Substitutions in a nanobody against a Streptomyces DUF402 protein

The target is a DUF402 domain-containing protein from Streptomyces, possibly a single domain of it.

Target sequence: MTDRPMELRGFAAALAVRLPGTWTSHYHQHAAYPEQFALGNRVWDLGHVHWAVTQFVLRHDAELNGSHGQRLYVIERPLKPGQFLVTPLQPSVEIDYFDDVDEPSGIAVPGDPARAAAAVARRLLPRYQHALAAVRRNSPTARTGQPAPSTRNTLPLADGLPTRPSSGHAPYLR

Starting nanobody, numbered sequentially rather than by an antibody scheme: DVQLQASGGGSVQAGGSLRLSCVASQNLSIFYYLGWYRQVPGSQRERVALIETFTTTYAGSVEGRFTISRDNAKNSIYLQMNNLKPEDSAVYYCRAQRSRSYWGQGTQVTVSS

The predicted pose of the binder on its target:
Amino acid sequence: MTDRPMELRGFAAALAVRLPGTWTSHYHQHAAYPEQFALGNRVWDLGHVHWAVTQFVLRHDAELNGSHGQRLYVIERPLKPGQFLVTPLQPSVEIDYFDDVDEPSGIAVPGDPARAAAAVARRLLPRYQHALAAVRRNSPTARTGQPAPSTRNTLPLADGLPTRPSSGHAPYLR
Amino acid sequence: DVQLQASGGGSVQAGGSLRLSCVASQNLSIFYYLGWYRQVPGSQRERVALIETFTTTYAGSVEGRFTISRDNAKNSIYLQMNNLKPEDSAVYYCRAQRSRSYWGQGTQVTVSS
Repeated sequence: MTDRPMELRGFAAALAVRLPGTWTSHYHQHAAYPEQFALGNRVWDLGHVHWAVTQFVLRHDAELNGSHGQRLYVIERPLKPGQFLVTPLQPSVEIDYFDDVDEPSGIAVPGDPARAAAAVARRLLPRYQHALAAVRRNSPTARTGQPAPSTRNTLPLADGLPTRPSSGHAPYLR
Repeated sequence: DVQLQASGGGSVQAGGSLRLSCVASQNLSIFYYLGWYRQVPGSQRERVALIETFTTTYAGSVEGRFTISRDNAKNSIYLQMNNLKPEDSAVYYCRAQRSRSYWGQGTQVTVSS
């Protein structure tokens, strides 16, 4: 039996099936450096994962999608073969909705998917779910009682006025 | 706490240029978002330009004419506004956000025909 570190695609899939709830994994091979920008812009971490995505050409990454709009970003840990970084992604909403929300940030995990899943479930998911709930409480629907506006194509998070319930144009929820 | 000081507004004729500046009291690297916004009295505040980790975006009405930039050494955010039009007249505000949003006090831009 070979004790090789798992490749990112296999690791992400193995992690997804071990996390509490229902998760799917999506692996992305980058043809060029700019292909990492879309998810890299959404990294909900200004520490280790931010450093990884801004200082390295990743060439691939993975996303885990869970219930209730949960999204996790998974990459190989730069300079640490066989380890991975896992971080929440910011939801696709107006940036006003992040006001007074503590970022959950990412974690480094071992290459064993069972140990990684235990670490993510214990150290990451509670902070992430708390932060995601806080973002949703800030939404115009929750604050004004209005139905969610029509969805539009996702760009970098749109922003409205922080003091107005109609802080813009059609907020991008879900 | 973070303070943002905006400056560089003024009056110009249509077709002219202005450069807005915003100095932060903290390193810009502690923020997810840096942006410029504008507001005409009685209207909603509009996002004009936004810097994210890898990309910048602009309102469609200013694309090709305005450029947002940053100078981390000076803790400063800029908005270069070229080919100004009367409809660009507004109070312009800089914004920096991580968890809490911080706003500049505003600087008036007036473009005459």

All structures and binding effects described here are inferred by computation rather than observed in experiments.

The first trial makes S101Y in CDR3 of the starting binder, which serves as the template, the best design so far. Predicted binding deteriorates sharply. The serine hydrogen-bonds to target D99, whereas the tyrosine variant has no reliable pose. A small hydroxyl side chain may fit beside this carboxylate where a bulky ring cannot.

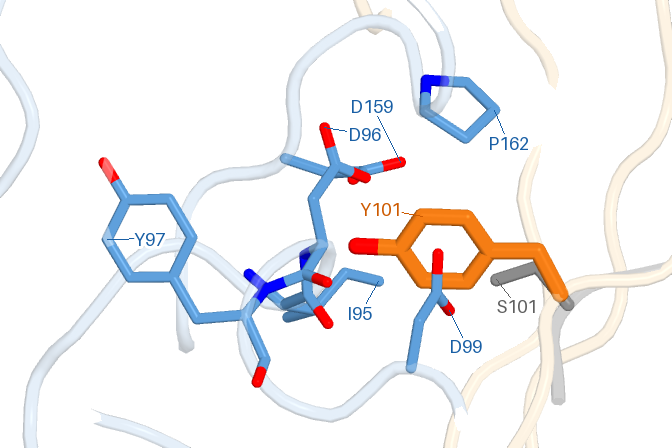
S101Y near target D96, Y97 and D99, with the old side chain gray, the new one orange and target residues blue. Throughout, dashed lines are the polar contacts of just the one model drawn; the text counts only contacts that most of the models share.

With T55Q in CDR2, computed affinity falls far below that of the template. The threonine hydrogen-bonds to target N41, but glutamine finds no lasting partner and the binder adopts a different pose. Although both are polar, the longer side chain probably places its bonding groups poorly.

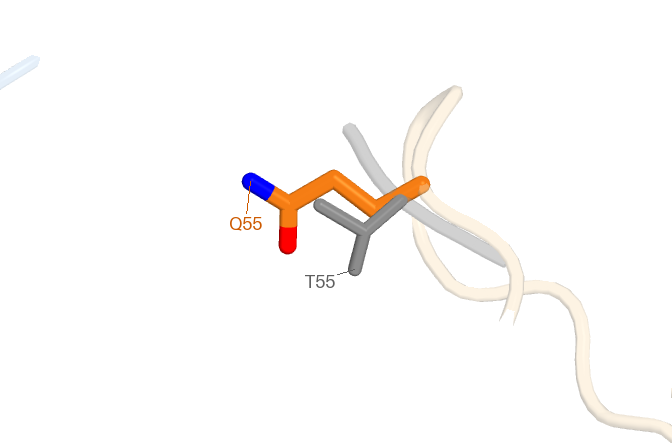
T55Q, with the old binder laid onto the new pose and no target residue near enough to draw.

The Y32R+Y33W+T57G variant shows better predicted binding. In CDR1, Y32 packs against target W44, D45, L46 and E103, hydrogen-bonding to E103 and the D45 backbone. Arginine instead bonds to the backbone of V43 and W44 and lies against W44, L46 and Q90. Binder Y33 bonds to target Q90 and rests on I95, while the larger tryptophan covers both and reaches F98. In CDR2, T57 has no steady contact, and glycine only grazes target L155.

The pose shifts, costing binder R95 its packing on target I95 and binder R100 its salt bridge to target D100. This trial cannot apportion credit among the three substitutions, and all pass into the new template.

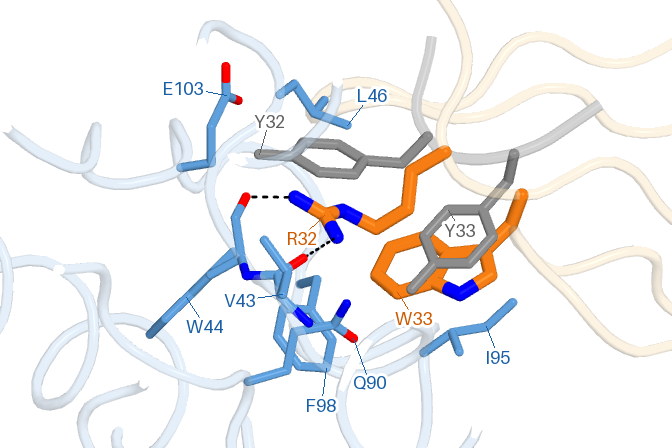
Y32R and Y33W among target V43, W44, L46, Q90, I95, F98 and E103.

For A59Y in CDR2, the direction of predicted binding is steeply downward. Alanine brushes target L155, and tyrosine makes no persistent contact. As the binder moves, its CDR3 gains contacts with target E103 and D99, but its F54 loses target G40, V53 and a backbone hydrogen bond to N41. The harm may therefore be indirect, through unseating F54.

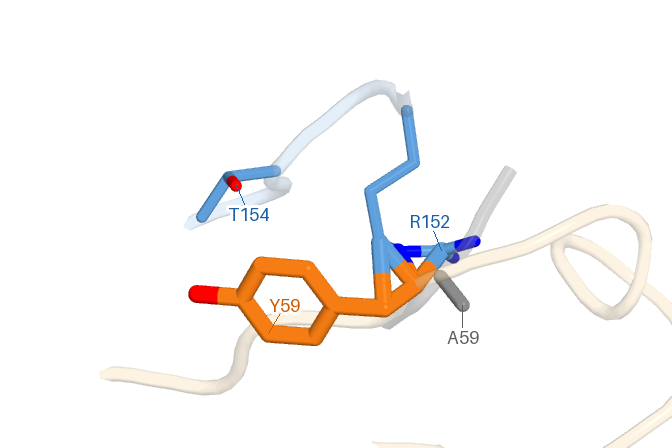
A59Y near target R152 and T154, with the old binder laid onto the new pose.

Relative to the template, R32N+F54P+R100W makes modelled binding deteriorate greatly. No dependable pose emerges. In the template, binder F54 packs against target F37, G40, N41, V53 and T54, and its backbone bonds to N41. Proline lacks both the aromatic ring and the backbone NH, which makes it a plausible cause. However, the binder also gives up the R32 contacts around target W44 and the light touch of R100 on target D99 and D100, so no single substitution can be blamed.

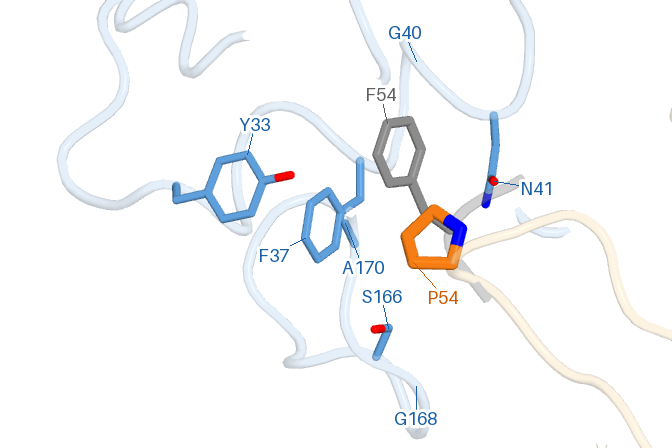
F54P laid onto the earlier pose, near target F37, G40 and N41.

Following T55R, expected affinity decreases substantially. Arginine trades the hydrogen bond to target N41 for a salt bridge to D159, but brings its positive charge close to target R42. The pose shifts, and binder Q97 loses its bond to the target I95 backbone. Repulsion may contribute, although the result with neutral glutamine suggests that losing the short link to N41 is costly in itself.

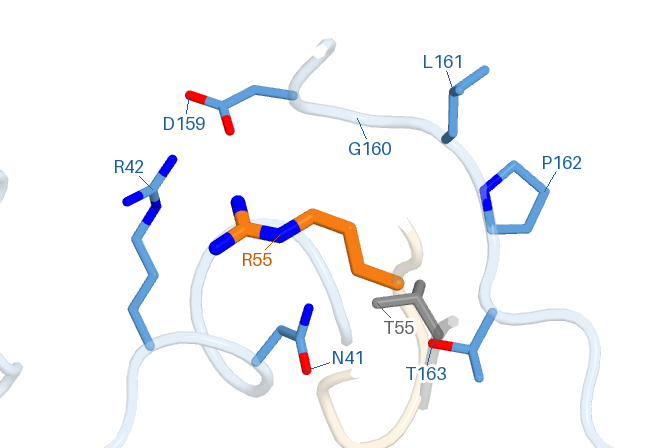
T55R beside target N41, R42 and D159.

The G57L variant shows much poorer predicted binding. Where glycine barely meets target L155, leucine packs against R152 and N153. In the altered pose, binder R32 bonds to target Q90 instead of packing on it, and binder E52 bonds there too. Meanwhile binder F54 again loses target G40 and its backbone bond to N41. The new contacts seem to come at the expense of a more valuable site.

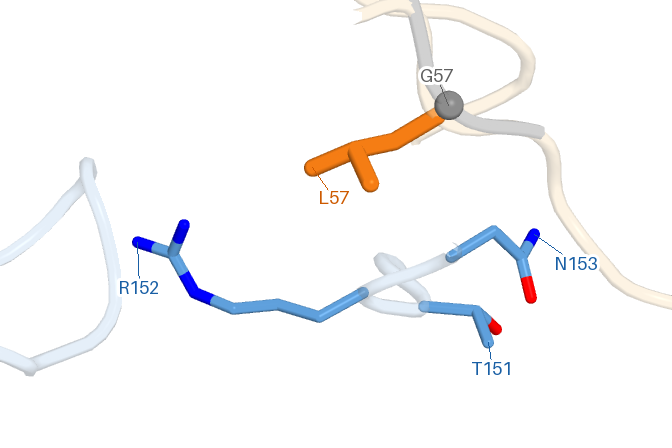
G57L near target T151, R152 and N153, with the old binder laid onto the new pose.

Y58R, also in CDR2, sends computed binding sharply downward. The tyrosine only skims target L155, and arginine has no steady partner. The binder shifts, with its R32 no longer packing on target W44 and Q90 and its F54 leaving target F37. The local contacts do not explain this, though the tyrosine may help support the loop.

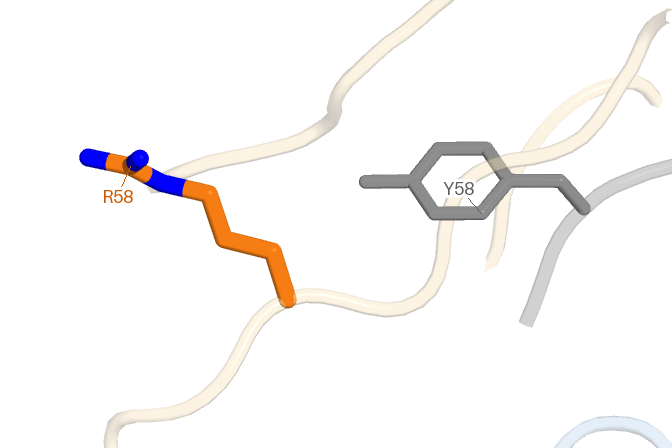
Y58R, with the old binder laid onto the new pose and no target residue close enough to show.

With R100K in CDR3, predicted binding persists essentially unchanged. Arginine lightly touches target D99 and D100, and lysine just D100. The pose moves, and binder S99 loses its bond to the target V101 backbone. Keeping the charge at a marginal contact appears to matter little, and the template retains arginine.

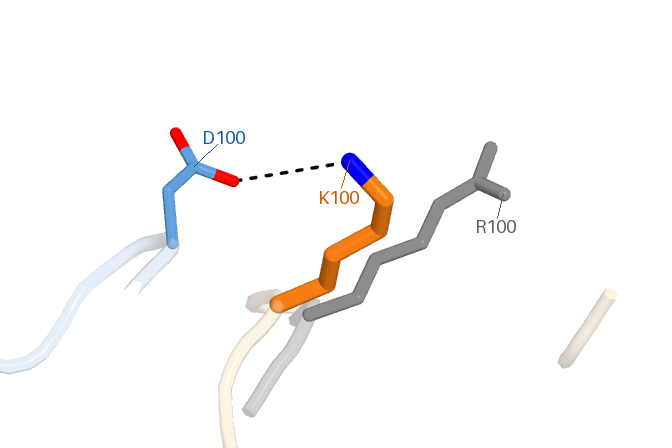
R100K beside target D100.

After W33Y+T53L+R98Y, modelled affinity decreases steeply. The variant settles into no convincing pose. It replaces the tryptophan lying on target Q90, I95 and F98, and a threonine that grazes target N41, H50 and T54. It also removes binder R98, which packs on target L46 and forms a salt bridge with E103. Tyrosine cannot supply that charge, but the three effects are not separable here.

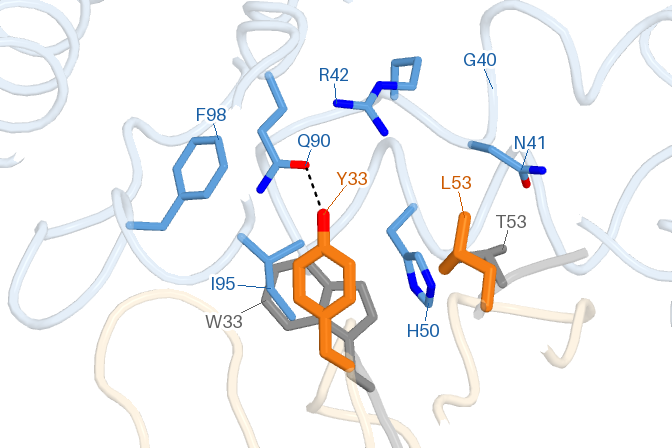
W33Y and T53L with target N41, H50, Q90, I95 and F98.

The R32F variant shows better computed binding. Phenylalanine gives up the arginine's hydrogen bonds to the backbone of target V43 and W44 and its contact with Q90. It packs against W44, D45, L46 and E103, as the original tyrosine did. With the shift in pose, binder E52 gains a salt bridge to target R42, and binder R98 adds packing on E103. A flat, hydrophobic ring probably complements W44 and L46 better than a flexible, charged chain. This variant becomes the template.

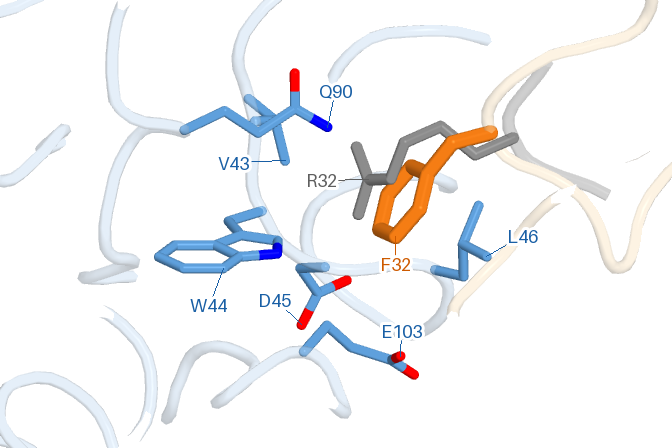
R32F among target V43, W44, D45, L46, Q90 and E103.

For R98M, the predicted direction of binding is strongly downward. Arginine lies along target L46 and E103 and pairs with the E103 carboxylate, whereas the methionine variant yields no trustworthy pose. Methionine keeps a long, flexible chain but has no charge, which suggests that the salt bridge is important.

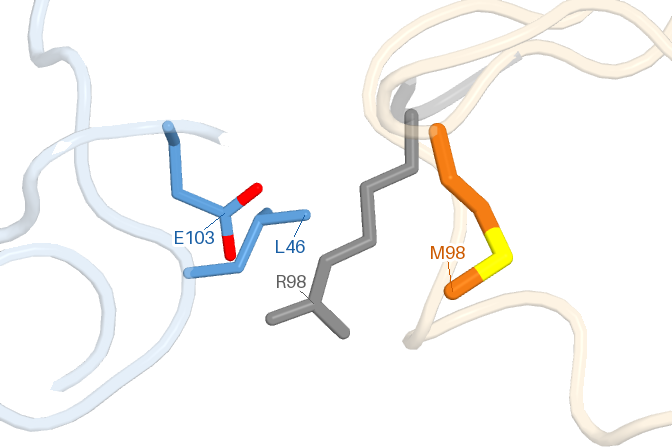
R98M laid onto the earlier pose, beside target L46 and E103.

With E52I+F54L+G57N, expected binding deteriorates markedly against the template. Binder E52 hydrogen-bonds to target N41, pairs with R42 and packs on L155, while isoleucine merely brushes N41 and R42. Leucine at binder position 54 keeps only target F37 and T54 from the phenylalanine's partners. Asparagine, replacing a glycine with no steady contact, grazes target R152 and D159. Binder T53 gains packing on N41 in the shifted pose. The lost salt bridge and the reduced packing could each contribute.

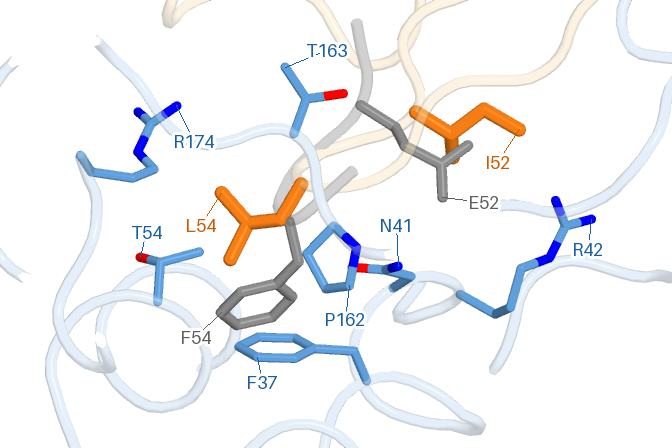
F54L and E52I near target F37, N41, R42 and T54.

Computed affinity following F32T+L50I+R98P decreases greatly. No credible pose is found. The binder loses its ring against target W44 and L46, changes the shape of a leucine resting on target I95 and L155, and forfeits its salt bridge to E103. Given R98M, removing the arginine might suffice, so little can be concluded about the other two substitutions.

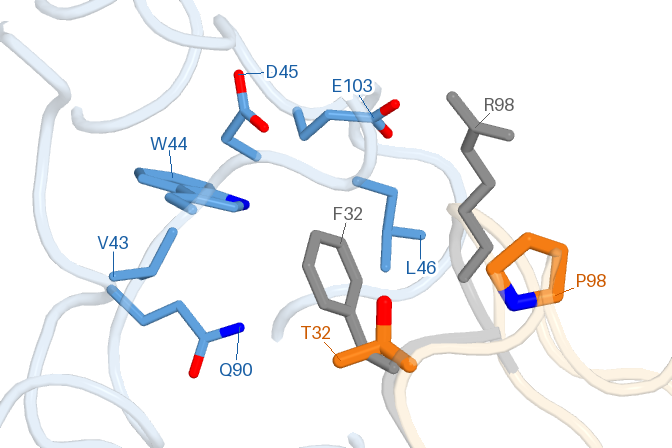
F32T and R98P laid onto the earlier pose, near target W44, D45, L46 and E103.

The W33Y variant shows poorer predicted binding. Tyrosine regains the hydrogen bond to target Q90 and still rests on I95, but no longer packs on F98. As the pose shifts, binder R47 meets target L155 and binder S99 loses its bond to the target V101 backbone. This isolated reversal supports tryptophan, whose broader hydrophobic surface seems worth more than the hydrogen bond.

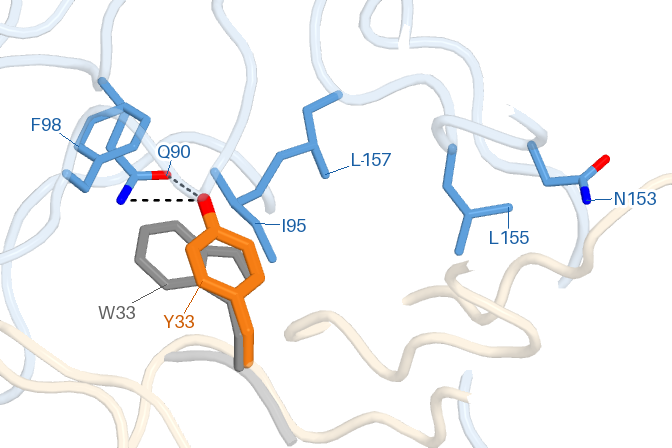
W33Y beside target Q90, I95 and F98.

The best design overall is the template established by R32F. It carries Y32F+Y33W+T57G relative to the start, has a confidently modelled interface and is predicted to bind far better.

Final nanobody: DVQLQASGGGSVQAGGSLRLSCVASQNLSIFFWLGWYRQVPGSQRERVALIETFTTGYAGSVEGRFTISRDNAKNSIYLQMNNLKPEDSAVYYCRAQRSRSYWGQGTQVTVSS

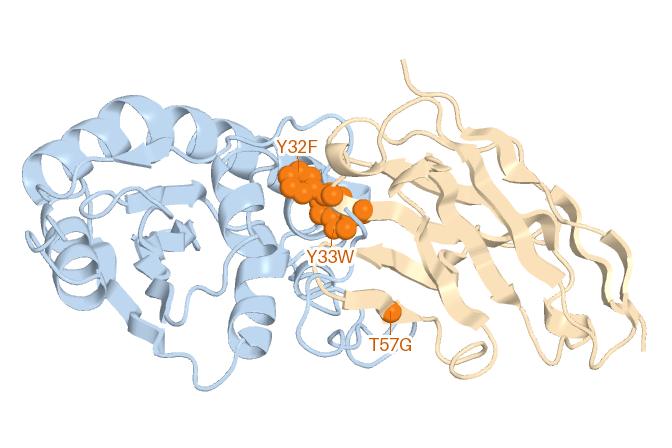
The final complex, with the target pale blue, the binder pale orange and side chains that differ from the start as orange spheres.

Against this target, the predictions favor three aromatic binder residues: F32 on target W44 and L46, W33 across target Q90, I95 and F98, and F54 against the helical surface around target F37 and V53. Position 54 is varied only in combination, so its case is less direct. Around these rings, the models favor a positive R98 facing target E103, a short polar T55 at target N41 and a small S101 at target D99. The binder also pairs E52 with target R42 and R95 with target D96, and bonds to the target backbone through Q97 and S99, though none of these is tested alone. Binder position 100 accepts arginine or lysine.

The predictions disfavor removing the charge at binder position 98, lengthening the side chain at 55, placing bulky residues at 57, 59 or 101, and replacing Y58 with arginine. Above all, they favor keeping the rings seated, since even positions that scarcely touch the target can shift the pose and weaken the main contacts.